Q: The target is a type III secretion system chaperone from Mailhella.

Target sequence: MSQYVPYLEALNRETGLDIQLSASGGAQLMLEGRGMLLQWLEAQAMFIVYIELGTLSGWRDEEVLRQLLSANFLLLQTEGGALSYHPAANMVGMNYAISVYGLTAEDFVRRLDAVILLAEQWQERLRRMEAEQEKLAVRAVEGGEETPSDADPYVSMQMLRI

Starting nanobody: QVQLQESGGGLVQAGGSLRLSCTTSGFTLDDYILSWFRQAPGEEREFVGRIWWKIGDTRYADSVKGRFTISRDNAKNTFYLQMNSLKTEDTAVYYCAAFNLFGTDDYWGQGTQVTVSS

Predicted complex (target, then binder):
């Protein structure tokens, strides 16, 4: 019997879901309105939990990425997790590794609840970062300063035509 | 061995509609996230939207929200981009992509041309 079974059973009992791992050890799930990936790593006896936080808006994306990377410093603001960006889906997320060694199935569910709560805080923080960069980008345009921007290619193309 | 193929591109007048398909072969998509991107000549590839295959959750770029819709047909291993209220700035080659967060490979289709005339 695989080591992950008691942990997945406890999660299913708590959530009322019927989570089953795929052949590759993964499961996609929706918890409280957010996409989440649960990946079992057999050799390490651990789960990787990935929670999507949002996408980049195109307003000063390099500055948003800088702030996210800065927040990863020593993993303190992420409480041991990592902020990440995957360009093939324009996806900002947060990852956690949870070893099952010395961890009861009940404690696993509590740990996952704590991770989900922190991800909610980071979703809001990302939303605020995006809003601030949009505000700064609009001010730079109104002030006559041209800034690099990925937010509206159509506006950029019109300027280039002149 | 895993392959993505877009279809459904073409010429359409502004304000019109078009539906793109991306058909996959060679595996199940339960662990995958699938995306649409587009690229106009001389520009970088732009994110359009994505779907978490198993749970059906979708997200869109701001420039297409409310006009474009992603859906899937699990039985056919195919996902779709329904494009409504098309604008000339939507003209581009549209690509589908698939990736598994813990896999080693991203998969991309060859693209399909969409041209929106005024």
């Amino acid at each position: 019997m695989s080591q992950y079974v008691p942990y997945l059973e406890a999660l299913n009992r708590e959530t009322g879901l019927d989570i089953q791992l795929s052949a590759s050890g993964g499961a996609q799930l929706m918890l409280e309105g957010r996409g989440m990936l649960l990946q079992w790593l057999e050799a390490q006896a651990m789960f990787i939990v990935y929670i999507e936080l949002g996408t980049l808006s195109g307003w000063r994306d390099e500055e948003v990425l800088r702030q996210l990377l800065s927040a990863n410093f020593l993993l303190l603001q992420t409480e041991g997790g990592a902020l990440s960006y995957h360009p093939a889906a324009n996806m900002v997320g947060m990852n956690y590794a949870i070893s099952v060694y010395g961890l009861t199935a009940e404690d696993f569910v509590r740990r996952l609840d704590a991770v989900i709560l922190l991800a909610e805080q980071w979703q809001e923080r990302l939303r605020r970062m995006e809003a601030e960069q949009e505000k700064l980008a609009v001010r730079a345009v109104e002030g006559g300063e041209e800034t690099p921007s990925d937010a509206d290619p159509y506006v950029s193309m019109q300027m280039l035509r002149i | 061995q895993v392959q993505l193929q877009e279809s459904g591109g073409g010429l359409v007048q502004a304000g019109g509609s078009l539906r793109l398909s991306c058909t996959t072969s060679g595996f199940t998509l339960d662990d995958y996230i699938l995306s649409w991107f587009r690229q106009a000549p001389g520009e970088e590839r732009e994110f359009v939207g994505r779907i978490w295959w198993k749970i059906g959750d979708t997200r869109y770029a701001d420039s297409v929200k409310g006009r474009f819709t992603i859906s899937r047909d699990n039985a056919k291993n195919t996902f779709y981009l329904q494009m409504n209220s098309l604008k000339t700035e939507d003209t581009a080659v549209y690509y589908c992509a698939a990736f598994n967060l813990f896999g080693t490979d991203d998969y991309w289709g060859q693209g399909t041309q969409v041209t929106v005339s005024s």

A: All structures and binding effects here are computed, and would take experiments to confirm.

Q: With residues numbered sequentially along each chain, step 1 makes Asp31Asn, Arg50Lys and Trp52Tyr in the binder. What happens?

A: Asp31 in CDR1 hydrogen-bonds to target Ser22 and Ser24. In CDR2, Arg50 forms a salt bridge with target Glu52, while Trp52 hydrogen-bonds to that glutamate and covers a patch including target Leu37, Tyr50 and Met91. Computed binding goes down sharply, and the nanobody cannot be placed reliably. Losing the broad tryptophan ring is a plausible cause, though the three effects cannot be separated.

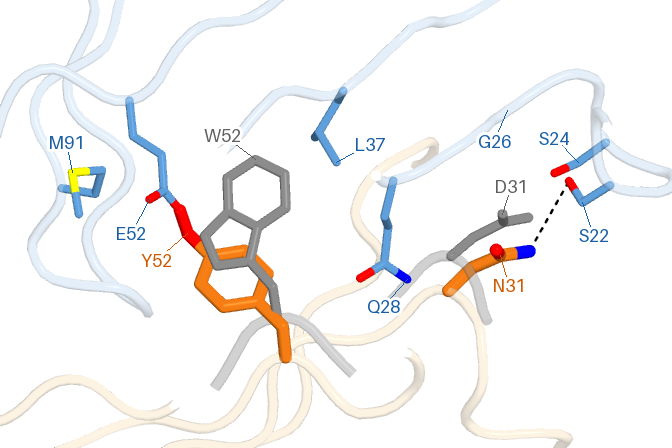
Trp52Tyr and Asp31Asn, old side chains in gray and new in orange, with target Ser22, Ser24, Leu37 and Glu52 in blue. Here and below, any dashes link polar atoms that lie close in one sampled model; the text goes by what most predictions agree on, which may be fewer bonds.

Q: Step 2 pairs Phe99Ser with Phe102Tyr in CDR3. What do those rings touch?

A: Phe99 rests against target His86, Ala88, Ala89 and Met91, and Phe102 against target Gln39. Predicted affinity is about unchanged, so the start remains the running best. Ser99 keeps only target Ala88, while Tyr102 adds target Leu37. A loss at one position may offset a gain at the other.

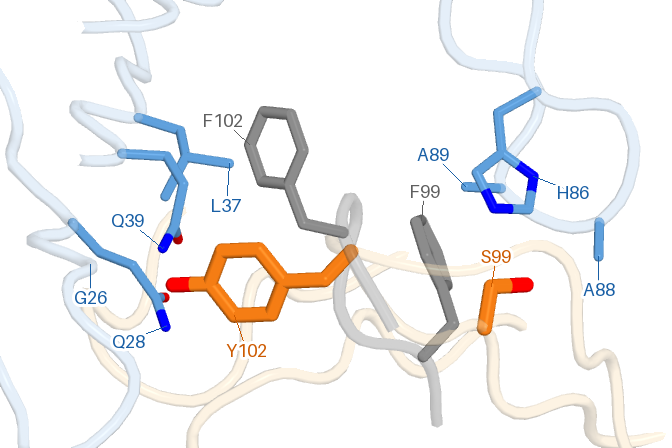
Phe102Tyr and Phe99Ser with target Leu37, Gln39, His86 and Ala88.

Q: What about Arg50Asn in step 3?

A: Arg50 pairs with target Glu52 and leans on target Ala89. The variant is superior by the score and becomes the running best. Asn50 only grazes that alanine, but binder Arg59 now meets target Glu52, and binder Leu101 reaches target His86. The salt bridge seems dispensable here, perhaps because other contacts adjust.

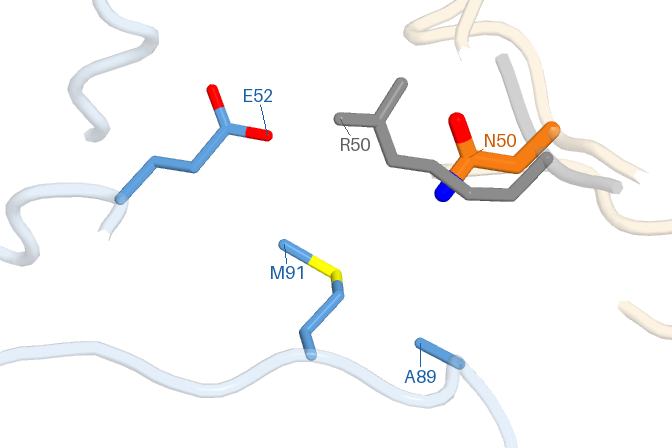
Arg50Asn with target Glu52, Ala89 and Met91.

Q: Step 4 combines Trp52Ser and Ile55Ser in CDR2. How does it fare?

A: Trp52 spreads across the target's strands, and Ile55 lies along target Gln28, Leu29 and Met30. Predicted affinity decreases steeply, and no dependable binding arrangement emerges. Two small polar side chains probably cannot replace so much nonpolar surface.

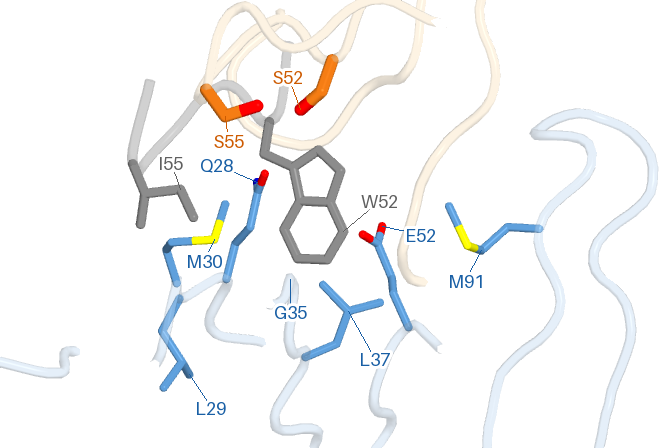
Trp52Ser and Ile55Ser with target Gln28, Met30, Leu37 and Met91.

Q: And Ile33Val, Asn50Arg and Phe99Leu in step 5?

A: Ile33 in CDR1 touches target Met91, Asn50 grazes target Ala89, and Phe99 sits on target Ala88 and Ala89. Computed binding goes up, and all three mutations are carried forward. Val33 meets target Ala89, Arg50 regains its salt bridge, and Leu99 contacts target His86. Binder Ser35 also recovers a hydrogen bond to the backbone of target Ala88. The smaller nonpolar residues may fit this target loop better, but no single mutation can take the credit.

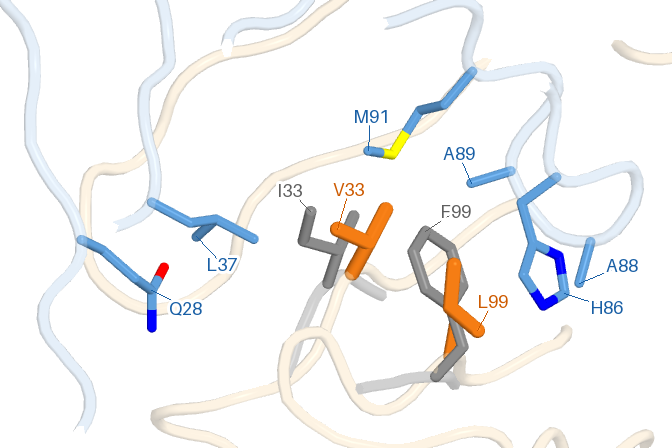
Phe99Leu and Ile33Val with target His86, Ala88, Ala89 and Met91.

Q: Step 6 is Lys54Ser. Where does that lysine sit?

A: It lies in CDR2, against target Gln28. By the score, the variant is far inferior. Ser54 keeps that contact and adds a backbone hydrogen bond, while binder Phe102 loses target Ala27 and Gln28. The local contacts do not explain so large a drop.

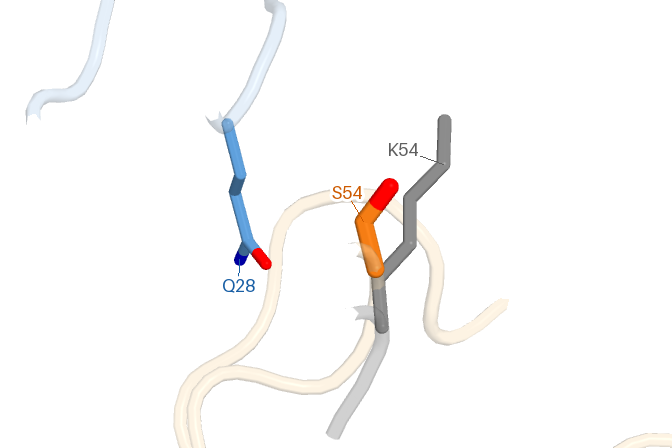
Lys54Ser with target Gln28.

Q: What follows from Lys54Ala with Phe102Trp in step 7?

A: Lys54 touches target Gln28, and Phe102 spans target Gly26, Ala27, Gln28, Leu37 and Gln39. There is a large decrease in predicted affinity. Ala54 makes the same contacts serine did, while Trp102 lies on target Gln39, Leu41 and Ile48. Given step 6, shortening residue 54 could be enough to account for the loss.

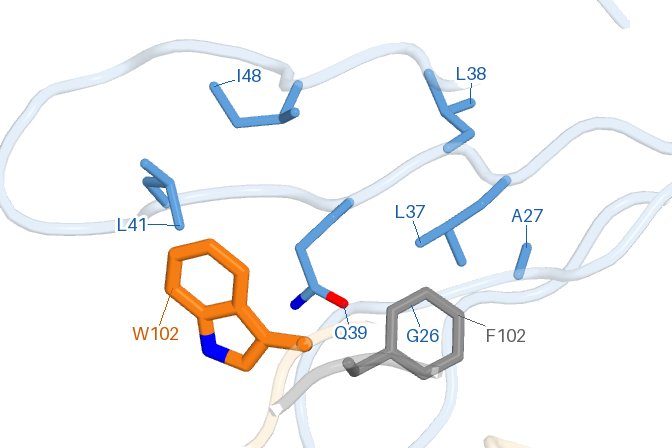
Phe102Trp with target Leu37, Gln39, Leu41 and Ile48.

Q: Step 8 makes Leu101Tyr in CDR3. What changes?

A: Leu101 nestles against target Gln28, Leu37 and Met91. Computed binding goes down. Tyr101 contacts target Leu37, Tyr50 and His86, but the nanobody shifts, and binder Val33 and Ser35 lose contacts with the target loop. The larger ring may not fit without displacing its neighbors.

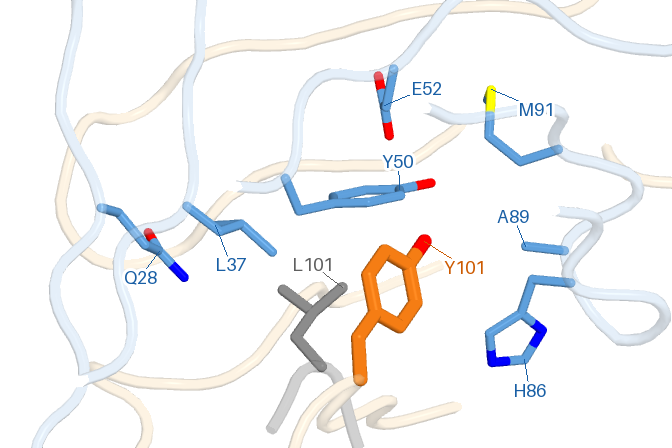
Leu101Tyr with target Leu37, Tyr50, His86 and Met91.

Q: How about step 9, Lys54Leu with Phe102Leu?

A: Lys54 rests on target Gln28, while Phe102 bridges the strands carrying target Gly26 and Gln39. Predicted affinity holds roughly steady, and the running best stays. Leu54 retains target Gln28, and Leu102 retains target Leu37 and Gln39. Set beside serine and alanine, this suggests that position 54 needs side-chain bulk more than charge.

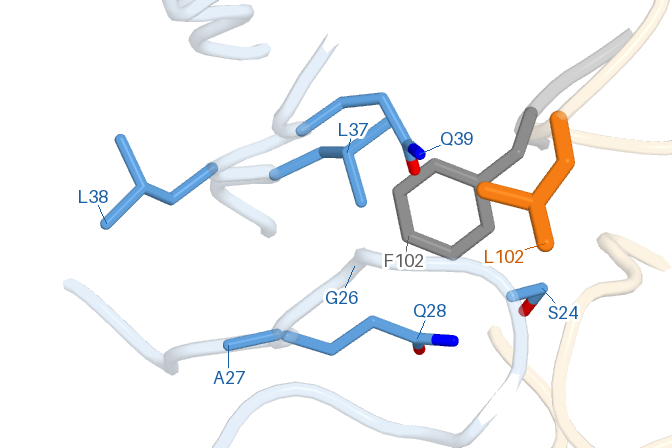
Phe102Leu with target Gly26, Gln28, Leu37 and Gln39.

Q: Step 10 is Asp106Ile in CDR3. What is the effect?

A: Asp106 lies against target His86 and Ala88. The two designs are about level by the score, so aspartate stays. Ile106 touches the same pair, which suggests that this contact does not depend on charge.

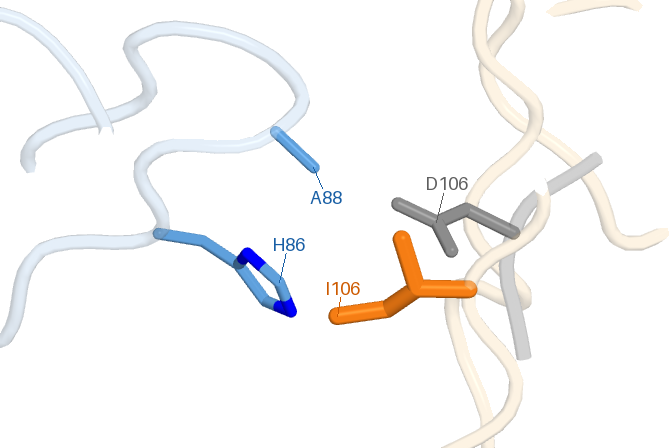
Asp106Ile with target His86 and Ala88.

Q: And Thr104Tyr in step 11?

A: Thr104, also in CDR3, only brushes target His86. Computed binding hardly moves, and the mutation is not kept. Tyr104 makes equally little contact, so its ring probably finds nothing to engage.

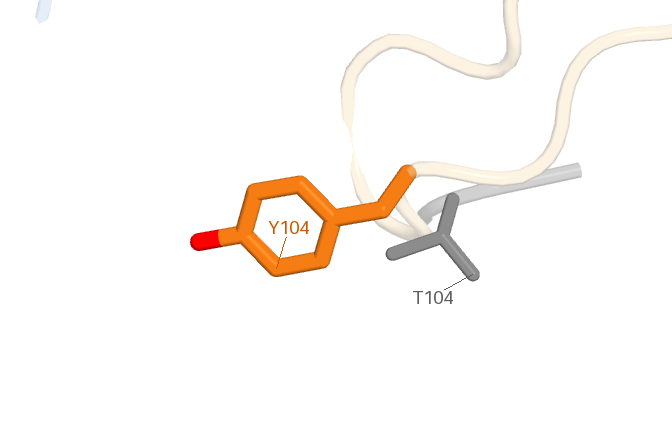
Thr104Tyr, with no target residue near enough to be drawn.

Q: What does Leu99Gln do in step 12?

A: Leu99 sits against target His86. Predicted affinity decreases greatly. Gln99 hydrogen-bonds to that histidine and touches target Ala88, but the nanobody moves, and binder Val33, Lys54 and Asp106 each lose a contact. Serine was tolerated in step 2, in a different background, so the problem may be accommodating this longer polar group rather than polarity itself.

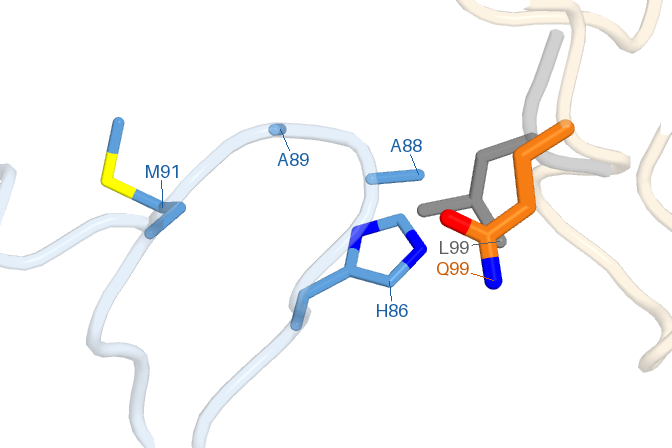
Leu99Gln with target His86, Ala88 and Ala89.

Q: Step 13 joins Arg59Asn and Leu101Phe. How does it compare?

A: Arg59 in CDR2 forms a salt bridge with target Glu52, and Leu101 touches target Gln28, Leu37 and Met91. This pair is inferior by the score. Asn59 contacts target Thr55 instead, while Phe101 keeps the leucine's partners. The lost charge pair could be responsible, as could a ring at 101, echoing step 8.

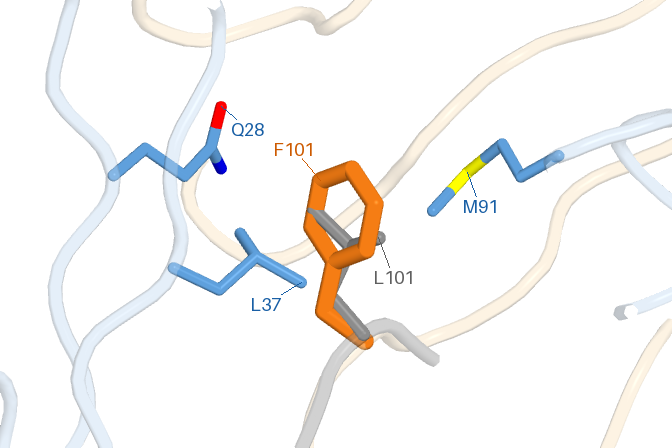
Leu101Phe with target Gln28, Leu37 and Met91.

Q: What about Arg50Lys, Arg59His and Leu99Asp in step 14?

A: Both arginines pair with target Glu52, and Leu99 touches target His86. Computed binding goes down a long way. Lys50 keeps a salt bridge, His59 hydrogen-bonds to the glutamate, and Asp99 hydrogen-bonds to target His86 as the nanobody shifts. The resemblance to step 12 points toward position 99, without isolating it.

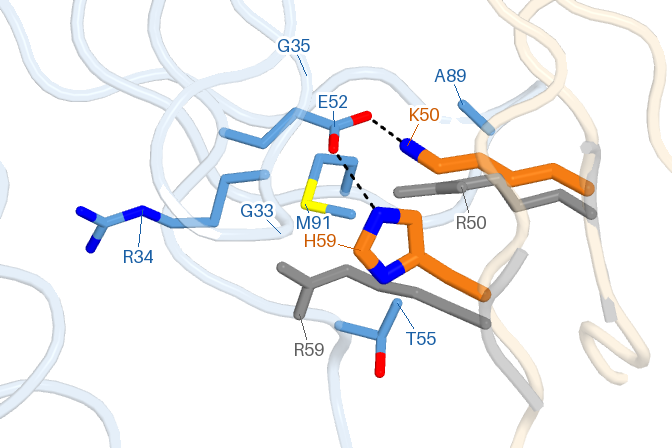
Arg59His and Arg50Lys with target Glu52, Thr55 and Ala89.

Q: Step 15 brings Ile55His, Leu99Tyr and Leu101Tyr. What results?

A: Ile55 contacts target Gln28 and Met30, Leu99 target His86, and Leu101 the patch around target Leu37. The combination is far inferior by the score. His55 adds target Leu29, Tyr99 adds target Ala88, and Tyr101 hydrogen-bonds to target Glu52, but binder Phe102 and Trp108 lose contacts. Crowding is plausible, and Leu101Tyr was already unfavorable alone.

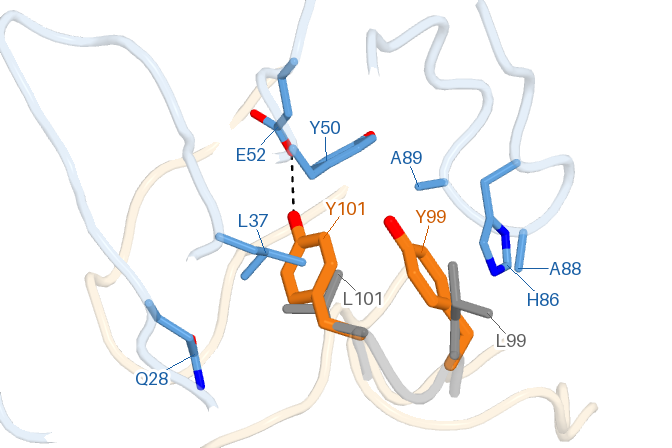
Leu101Tyr and Leu99Tyr with target Leu37, Glu52, His86 and Ala88.

Q: And step 16, Lys54Ser with Phe102Arg?

A: Lys54 meets target Gln28, and Phe102 covers the strand surface around target Ala27 and Leu37. Predicted affinity decreases sharply. Ser54 hydrogen-bonds to target Gln28, while Arg102 retains only target Gln39. Lys54Ser alone was very costly, so the arginine's share is uncertain.

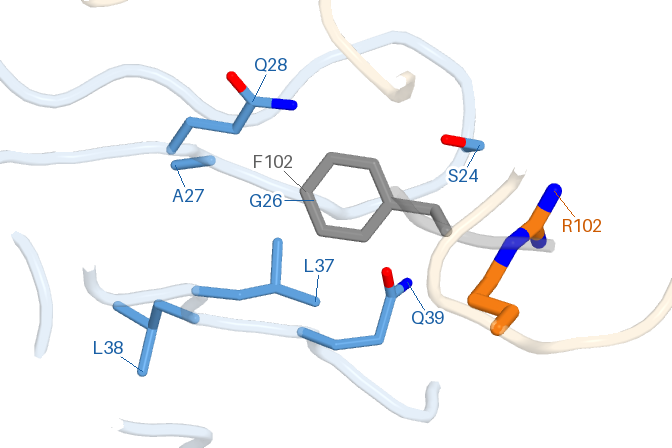
Phe102Arg with target Gly26, Ala27, Leu37 and Gln39.

Q: Step 17 pairs Phe102Tyr with Thr104Ala. What happens?

A: Phe102 covers that same surface, and Thr104 skims target His86. Predicted affinity increases, making this the running best. Tyr102 touches target Ser24, Gly26, Leu37 and Gln39, and Ala104 makes a backbone hydrogen bond to target His86, although binder Trp52 and Leu101 lose target Leu37. Tyrosine's hydroxyl may suit the patch's polar edge, and alanine may let the backbone approach; either could drive the gain.

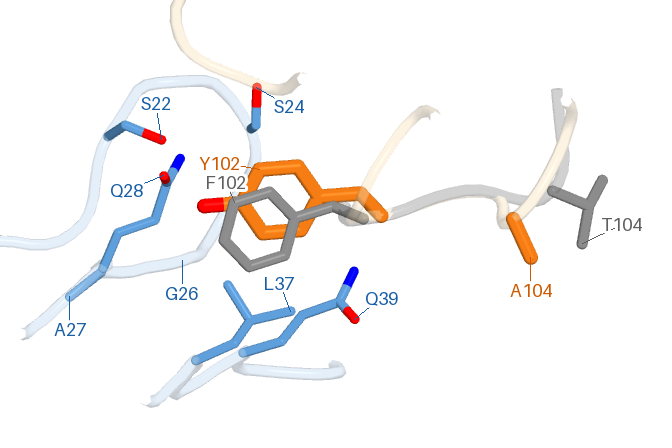
Phe102Tyr and Thr104Ala with target Ser24, Gly26, Leu37 and Gln39.

Q: How do Tyr102Trp and Asp106Glu fare in step 18?

A: Tyr102 reaches from target Ser24 to Gln39, and Asp106 touches target His86 and Ala88. Computed binding goes down. Trp102 trades target Ser24 for Ala27, Glu106 loses target His86, and binder Asp31 loses its hydrogen bond to target Ser24. Either larger side chain may disturb the fit.

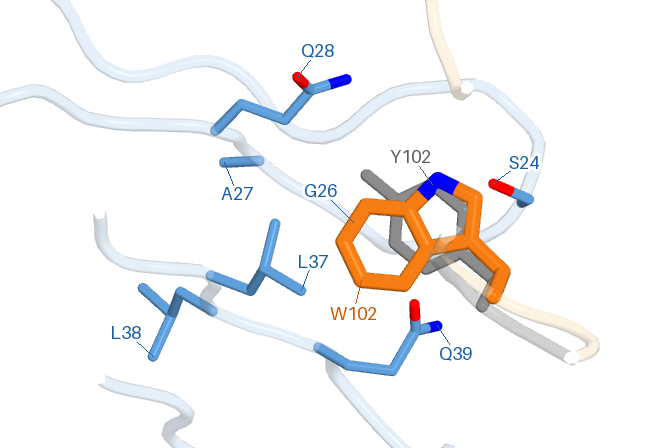
Tyr102Trp with target Ser24, Ala27, Leu37 and Gln39.

Q: Which design is best overall?

A: The one from step 17, whose predicted affinity is far above the start's. It carries Ile33Val, Phe99Leu, Phe102Tyr and Thr104Ala.

Its sequence: QVQLQESGGGLVQAGGSLRLSCTTSGFTLDDYVLSWFRQAPGEEREFVGRIWWKIGDTRYADSVKGRFTISRDNAKNTFYLQMNSLKTEDTAVYYCAALNLYGADDYWGQGTQVTVSS

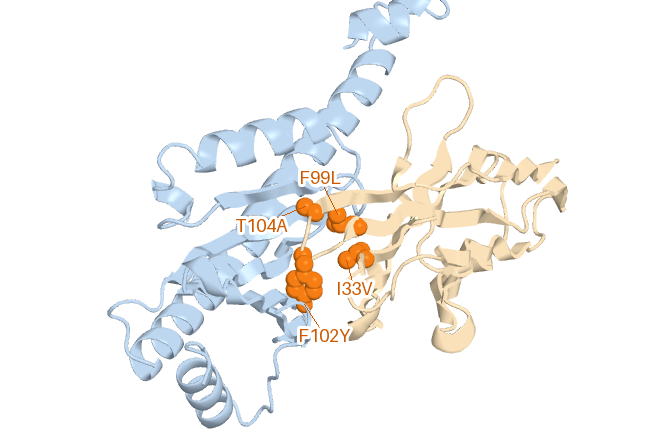
The whole final complex, target in pale blue and binder in pale orange, with side chains that differ from the start as orange spheres.

Q: What does this target want from a binder?

A: On the target's strands, the predictions favor broad nonpolar cover from binder Trp52 and Ile55, though neither was changed alone. They also favor a substantial side chain at 54, lysine or leucine, against target Gln28. At 102, tyrosine appears in the best design, with phenylalanine and leucine also accommodated.

Around target His86 to Met91, they favor the modest nonpolar set of binder Val33, Leu99 and Ala104, supported by Ser35 and framework Phe37, Phe47 and Trp108. Binder Arg50 pairs with target Glu52, although asparagine also serves, and position 106 accepts aspartate or isoleucine.

The predictions argue against serine at 54, glutamine at 99 and tyrosine in place of Leu101. With less certainty, since the mutations came in combinations, they disfavor shrinking Trp52, replacing Arg59, or putting tryptophan or arginine at 102. An added hydrogen bond is no sign of better computed binding when the surrounding fit is disturbed.